Shaping a nanobody against ATP synthase F1 subunit epsilon

A loop leucine was the landmark of this site on our target, ATP synthase F1 subunit epsilon. The starting nanobody gathered CDR1, CDR2 and framework residues around it, and laid CDR3 across the neighboring strands.

The target sequence: MLVNIINLEKIIYSDETDEAVLPGREGQLTILPHHAPLITLLKKGKIKLRKKGEERLFEIDEGILEVNPKEVNILVTLPANAAH

The starting nanobody: QVQLVESGGALVQPGGSLRLSCAASGFTSSFSVMRWYRQAPGKEREWVAGIITAIGKTSYEDSVKGRFTISRDDARNTVYLQMNSLKPEDTAVYYCAKAEFRRGRRPVEYWGQGTQVTVSS

The predicted pose of the binder on its target:
């Protein structure tokens, strides 16, 4: 599935992805290919993306998740001073 | 169909203020990121400020924090950049941009034509 992540400054991720785990406002969400359409808010936490055994983590402050038939779109803000 | 139009650029003295506007049309997404960038002569384009229009969350480049404020008017589908305490180093062409999600494709950024801001005595 195509996963896109955009923050206030730039597009930070856009790639074919096997699994996305996100900190939903109502609890942890796991998005796999062919997941039903969904729009929900994200709370402070980590987004974990898995592609062919490789994992990527994105720390976020808040965000919006949109799951569509062909893509997953994620708008996020970064935590204050989270740039490391 | 998709169009971003900036306005409000002018010549001002140091310490002055300007408000830039960016009118957006032809977009269908209800949630997106609107951004201001600037490009000074001989320099790379740099991000200045951004807003997530659905929730009004904002962020600023460090050199403009406390001087610039990004805001929106949903009724007019317009984003503003209020620029206070202007300095000669703020002289640039200011661009409005919008990141748009697309069905089954990577996001795209749309750009306005730019508006010139000159801060000079």
């Amino acid at each position: 599935m195509l996963v896109n992540i955009i923050n206030l400054e730039k597009i930070i991720y856009s790639d074919e992805t096997d699994e996305a785990v996100l900190p939903g406002r109502e609890g942890q969400l796991t998005i796999l290919p062919h997941h039903a359409p969904l729009i929900t808010l994200l709370k402070k936490g980590k987004i974990k993306l898995r592609k062919k055994g490789e994992e990527r983590l994105f720390e976020i402050d808040e965000g919006i998740l949109e799951v569509n038939p062909k893509e997953v779109n994620i708008l996020v803000t970064l935590p204050a001073n989270a740039a490391h | 169909q998709v169009q971003l139009v900036e306005s409000g650029g002018a010549l001002v003295q140091p310490g002055g203020s300007l408000r830039l506007s960016c009118a957006a049309s032809g977009f269908t997404s209800s949630f997106s990121v609107m951004r201001w960038y600037r490009q000074a002569p001989g320099k790379e384009r740099e991000w200045v400020a951004g807003i997530i229009t659905a929730i009004g969350k904002t962020s600023y480049e460090d050199s403009v924090k406390g001087r610039f404020t990004i805001s929106r008017d949903d009724a007019r589908n317009t984003v503003y950049l209020q620029m206070n305490s202007l300095k000669p180093e703020d002289t640039a062409v200011y661009y409005c941009a919008k990141a748009e999600f697309r069905r089954g494709r990577r996001p795209v950024e749309y750009w306005g034509q730019g508006t010139q801001v000159t801060v000079s005595s």

Every structure here was computed rather than measured, and each change in binding reflects how a prediction model judged that mutant's interface. Residues are numbered sequentially along each chain, not by an antibody scheme. Each mutant was built from and compared with the working design, the best one up to that point.

1. F101P with R106V was strongly disfavored by the calculation. In CDR3, F101 had rested on target N4, I6, N73 and L75, while R106 hydrogen-bonded to the backbone of target S14. The mutant could not be placed reliably, so I can only infer that the shorter side chains gave up too much reach.

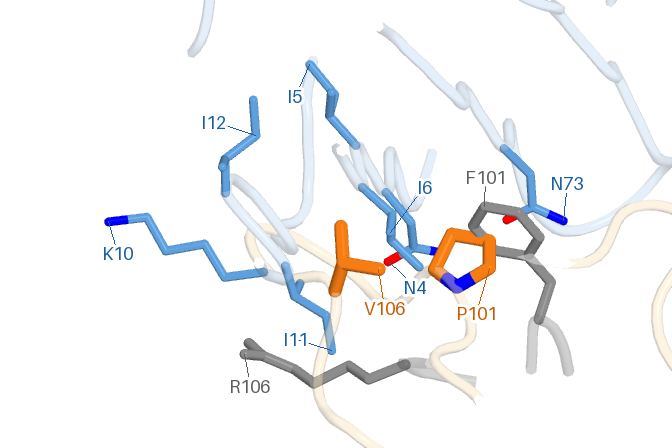
F101P and R106V laid onto the earlier pose, with old side chains gray, new ones orange, and target residues including N4, I6, I11 and N73 blue. These views use one predicted model apiece and draw its polar contacts as dashes; the discussion ignores those that don't recur across predictions.

2. F31A with F101W made binding far less likely, by the model. The binder's F31, in CDR1, had covered target I64, E66 and L75, sharing that leucine with F101. No trustworthy complex emerged. Alanine may have left the patch bare, or tryptophan may have crowded the strands beside it.

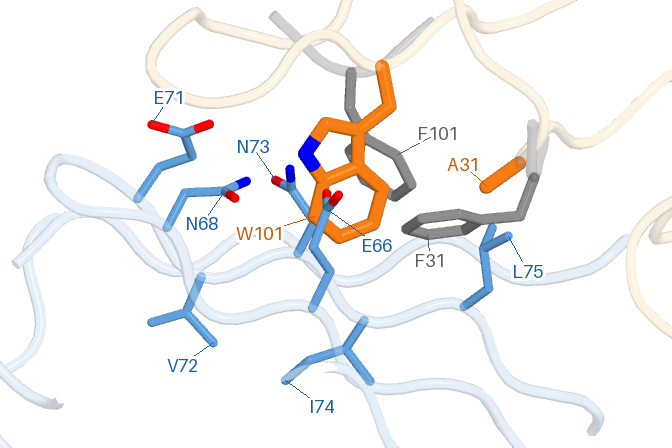
F31A and F101W laid onto the earlier pose, near target E66, N73 and L75.

3. G50I with R106K was expected to hurt badly. The binder's G50 had only grazed target L8, and R106 had held target S14. With no dependable arrangement to inspect, the cause stayed open: isoleucine needs room that glycine does not, and lysine keeps arginine's charge without its broad hydrogen-bonding group.

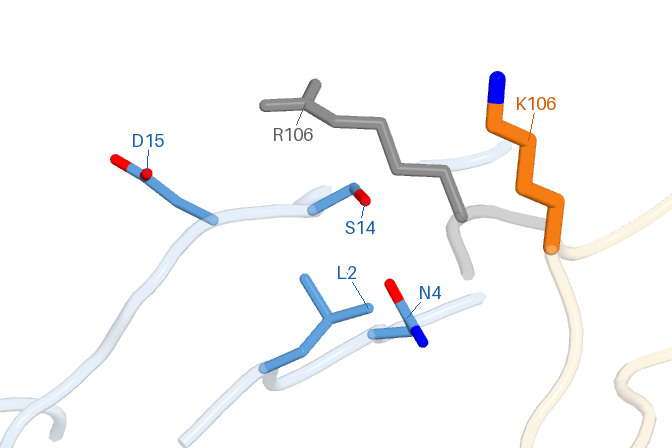
R106K laid onto the earlier pose, near target L2, N4, S14 and D15.

4. S59W with P107F was heavily disfavored. The binder's S59 had sat against target L8, and P107 against target N4, I6 and I11. Both substitutions put large aromatic groups where compact residues had fitted, which suggests crowding, although the mutant's placement was too uncertain to show it.

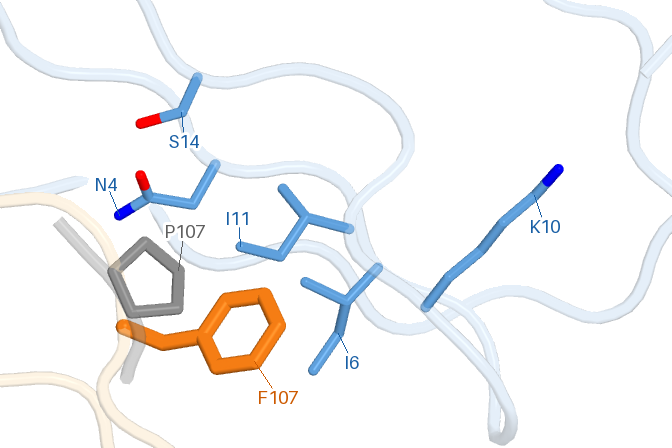
P107F with target N4, I6, K10, I11 and S14.

5. F101Y with R102Y was much less likely to bind, by the model, which found no convincing way to seat it. The binder's R102 had scarcely met target E71, whereas F101 lay on target I6 and L75. A hydroxyl could be costly on that nonpolar patch, but the pairing prevented me from blaming either tyrosine.

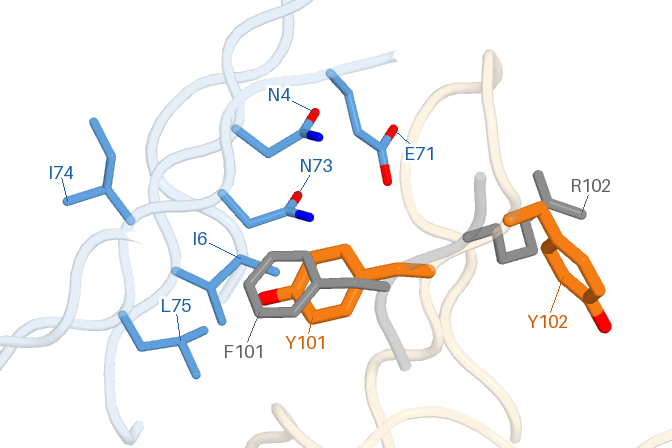
F101Y and R102Y with target N4, I6, E71, N73 and L75.

6. F31M with S59R was favored by the calculation and became the working design. The binder's M31 kept target I64, E66 and L75 and also reached N73 and I74, as a flexible chain can where a rigid ring cannot. In CDR2, R59 still touched target L8 and added a salt bridge to target D61. Either substitution, or both, could have supplied the gain.

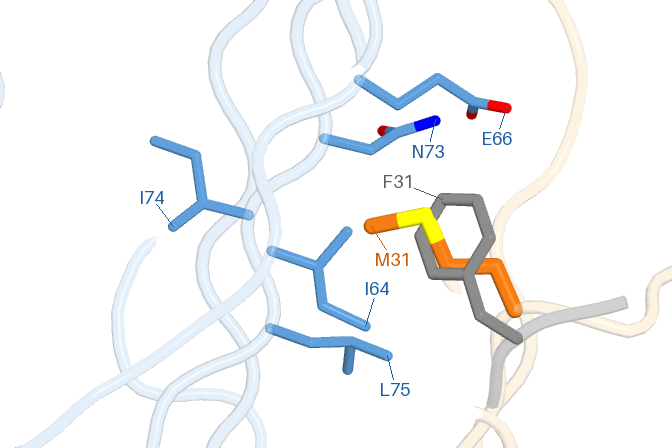
F31M with target I64, E66, N73, I74 and L75.

7. P107I, on its own, was expected to hurt. Isoleucine met the same target residues as proline, N4, I6 and I11, but the binder's A99 lost its contact with I6. I inferred that proline mattered partly for the shape its constrained backbone gave CDR3.

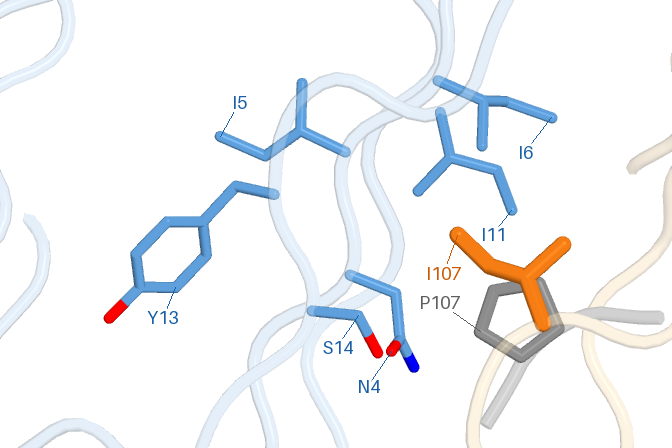
P107I with target N4, I6, I11 and S14.

8. R103Q with P107N was sharply disfavored. The binder's R103 had made a hydrogen bond to target N68 and a salt bridge to target E71, and neutral glutamine could not replace that charge. Asparagine, meanwhile, put a polar group where proline had faced target I6 and I11. Both were plausible costs, but the model offered no reliable complex.

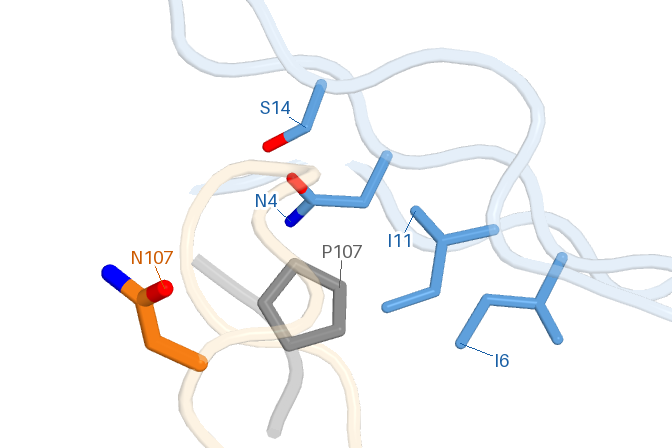
P107N laid onto the earlier pose, near target N4, I6, I11 and S14.

9. V33S was expected to help, and it joined M31 and R59 in the working design. Valine had pressed on target I6, L8 and L75; serine instead hydrogen-bonded to the backbone of target N7. Elsewhere, binder I55 gained target E62, though binder M31 left target N73 and binder R35 lost bonds to the target backbone at L8 and K10. A small polar group pairing with the loop apparently suited this spot better than nonpolar packing.

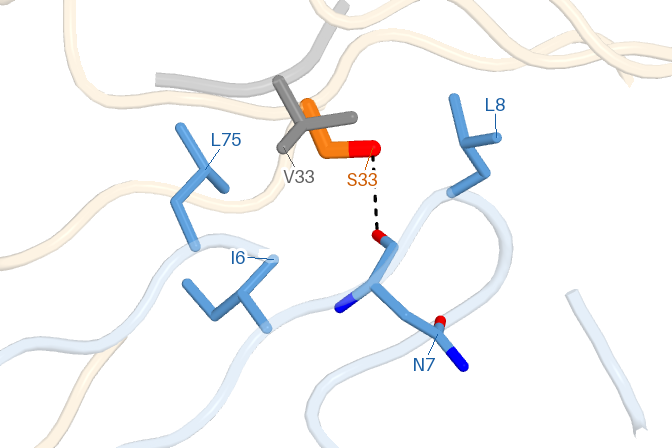
V33S with target I6, N7, L8 and L75.

10. R35N with R106Y left the nanobody far less likely to bind, by the model. Its R35 had bonded to the target backbone at N7 and E9, and its R106 had done so at S14 while leaning on target L2. The replacements may have failed to reproduce those contacts, but no credible pose was available to check.

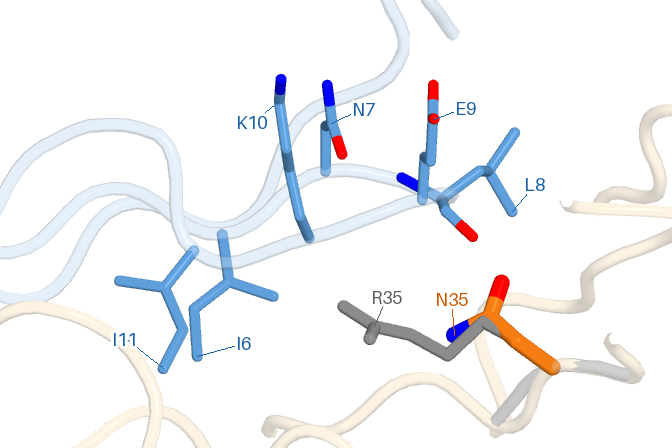
R35N laid onto the earlier pose, near target N7, L8, E9 and K10.

11. S32D with G50N was strongly disfavored. Binder S32 had merely brushed target L75, as G50 had target L8, so lost contacts explained little, and the mutant had no settled position. Adding charge and polar bulk near these leucines may have been the trouble.

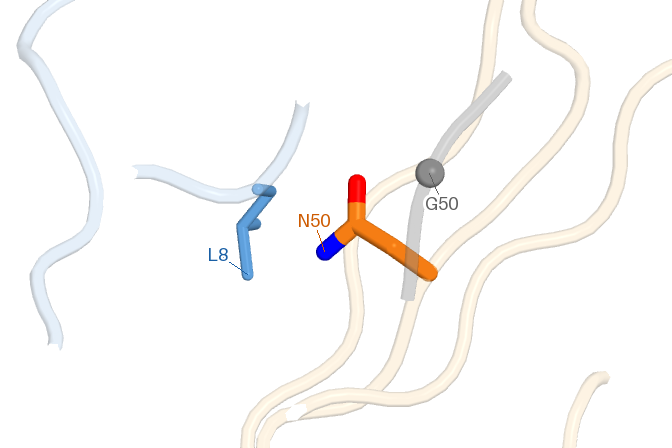
G50N with target L8.

12. S33T with G50E was expected to hurt severely, and again the complex was uncertain. Threonine retained the hydroxyl that serine had offered the backbone of target N7, but added a methyl, while glutamate brought a charge beside target L8. Every replacement of binder G50 had fared poorly, hinting at tight space, though none was tested alone.

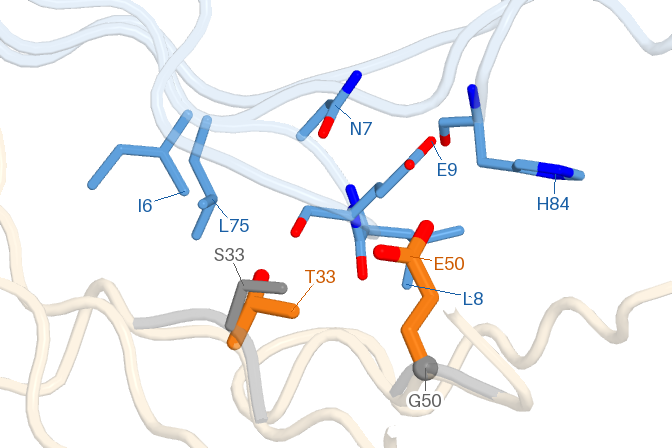
S33T and G50E laid onto the earlier pose, near target I6, N7, L8, E9 and H84.

13. S33A with F101L was greatly disfavored by the calculation. Alanine lost the hydrogen bond to target N7 and made only glancing contact. Leucine kept just target N73, where phenylalanine had also covered N4, I6, I74 and L75. New contacts elsewhere, including binder I52 on target V76, evidently did not compensate.

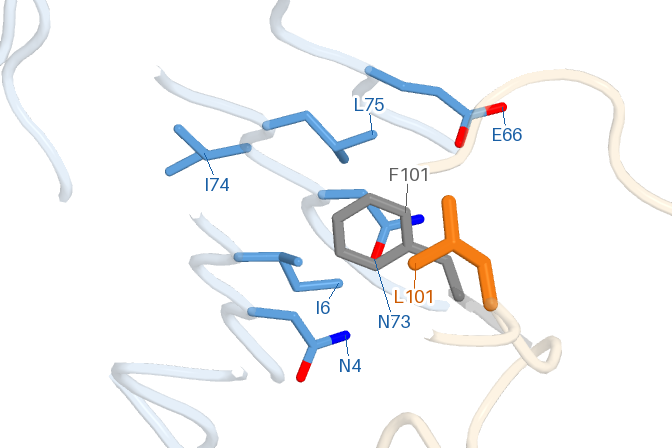
F101L with target N4, I6, N73, I74 and L75.

14. S33Y with G104W made binding much less likely, by the model. Tyrosine traded the bond to target N7 for packing on target I6. Tryptophan preserved the backbone hydrogen bond to target E71 and reached target K70. However, binder I55, K57 and A99 lost target E62, T77 and I6, respectively, as though the added bulk had shifted the fit.

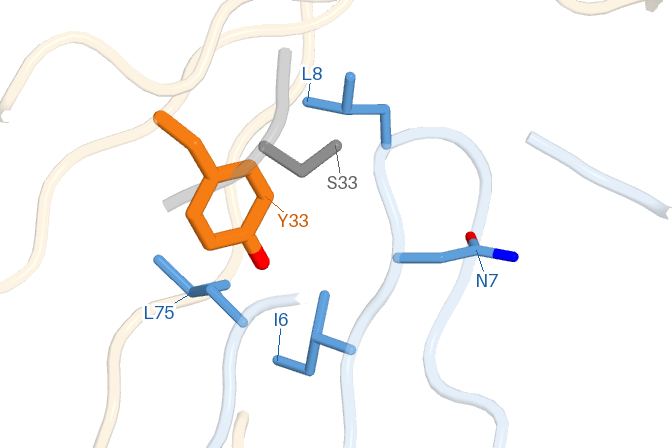
S33Y with target I6, N7, L8 and L75.

15. G104E with P107V was expected to hurt a great deal. Yet glutamate gained a salt bridge to target K70 and kept the backbone bond to target E71, while valine retained proline's partners. The contacts did not explain this result; replacing both glycine and proline may have changed the conformations CDR3 preferred.

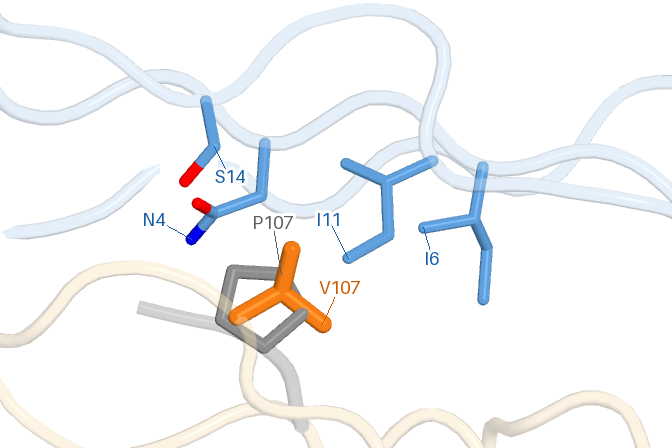
P107V with target N4, I6, I11 and S14.

16. F101L with R105K was disfavored. Lysine, like the arginine before it, hardly reached target L2 and N4. Leucine once more held only target N73, abandoning the rest of phenylalanine's patch. That made the shorter, branched side chain at binder position 101 the likelier cause, though it was not isolated.

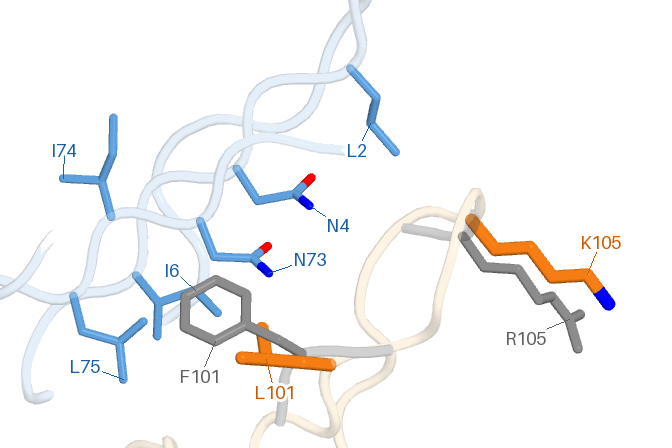
F101L and R105K with target L2, N4, I6, N73 and L75.

17. I52L with R59S was about as likely to bind as the working design, by the model, and was not kept. Leucine added target V76 and T77 to its hold on L8 and L75, while serine surrendered the salt bridge to target D61. The effects may have cancelled, or neither may have mattered much.

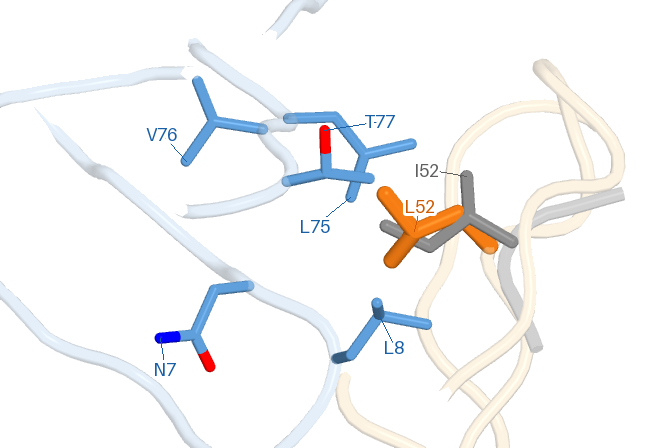
I52L with target L8, L75, V76 and T77.

18. R35P with F101M was favored, and both substitutions entered the working design. Methionine kept all of phenylalanine's partners and added target I5, perhaps because an unbranched chain could follow the strands. Proline gave up arginine's bonds to the target backbone but still touched target E9. Binder Y37 moved its hydrogen bond from that glutamate's backbone to its side chain, and binder S33 gained target L8, while binder M31 and I55 lost target I64 and E62, respectively. The credit could not be divided between the substitutions.

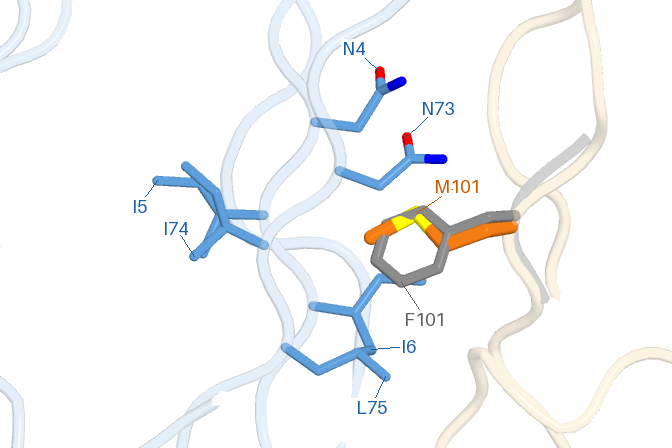
F101M with target N4, I5, I6, N73, I74 and L75.

19. A99W was strongly disfavored by the calculation. Alanine had fitted against target I6 and K10, and tryptophan extended to E9 and I11 as well. But binder S33 lost target L8, binder P35 lost target E9, and binder Y37 returned to that glutamate's backbone. The large ring apparently gained its contacts by disturbing its neighbors.

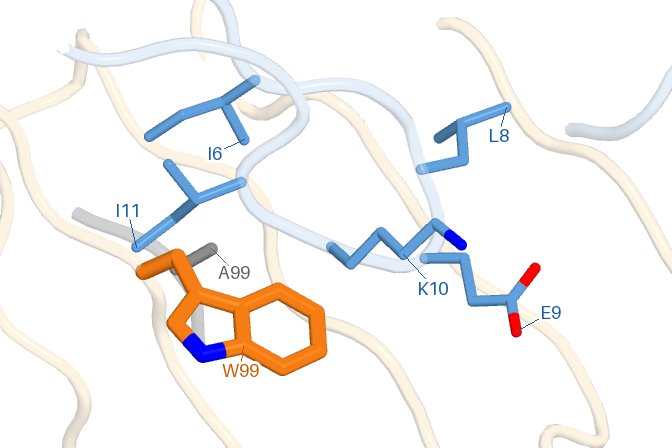
A99W with target I6, L8, E9, K10 and I11.

The best design overall was mutant 18, which carried F31M, V33S, R35P, S59R and F101M. Its interface was predicted with confidence, and it was far more likely to bind than the starting nanobody, by the model.

The final sequence: QVQLVESGGALVQPGGSLRLSCAASGFTSSMSSMPWYRQAPGKEREWVAGIITAIGKTRYEDSVKGRFTISRDDARNTVYLQMNSLKPEDTAVYYCAKAEMRRGRRPVEYWGQGTQVTVSS

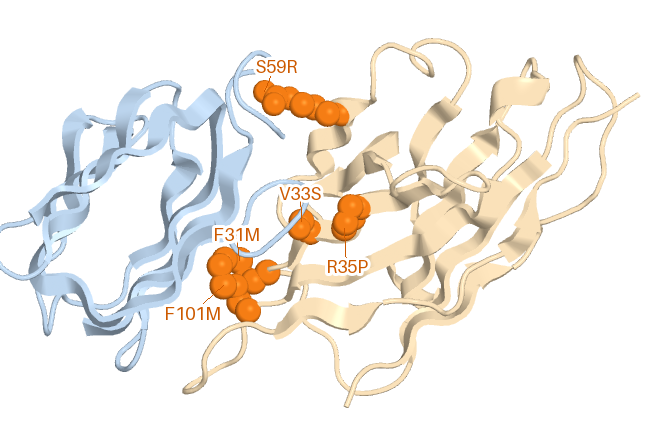
The whole final complex, with the target pale blue, the binder pale orange, and side chains that differ from the start as orange spheres.

So what did this target want? On its strands, around L75, the predictions favored long, flexible nonpolar side chains: methionine at binder positions 31 and 101, though each arrived with a partner substitution. At its loop, they favored serine at binder position 33 bonding to the backbone of target N7, with the framework's W47 and Y37 bonding to target L8 and E9. Binder position 35 could do without arginine, at least when proline came with M101.

Around that core, the favored design set binder I52 against target L8 and L75, and paired binder K57 and R59 with the target's acidic E62 and D61, although R59 was not shown to be essential. In CDR3, it kept G104 bonded to target E71, R106 bonded to target S14, and P107 against target I11.

The clearest things to avoid, each disfavored alone, were tryptophan at binder position 99 and isoleucine at 107. More tentatively, the paired mutants argued against enlarging G50 or G104, replacing R106, or putting leucine at 101. Above all, the predictions favored keeping the compact positions compact, even when a larger side chain touched more of the target.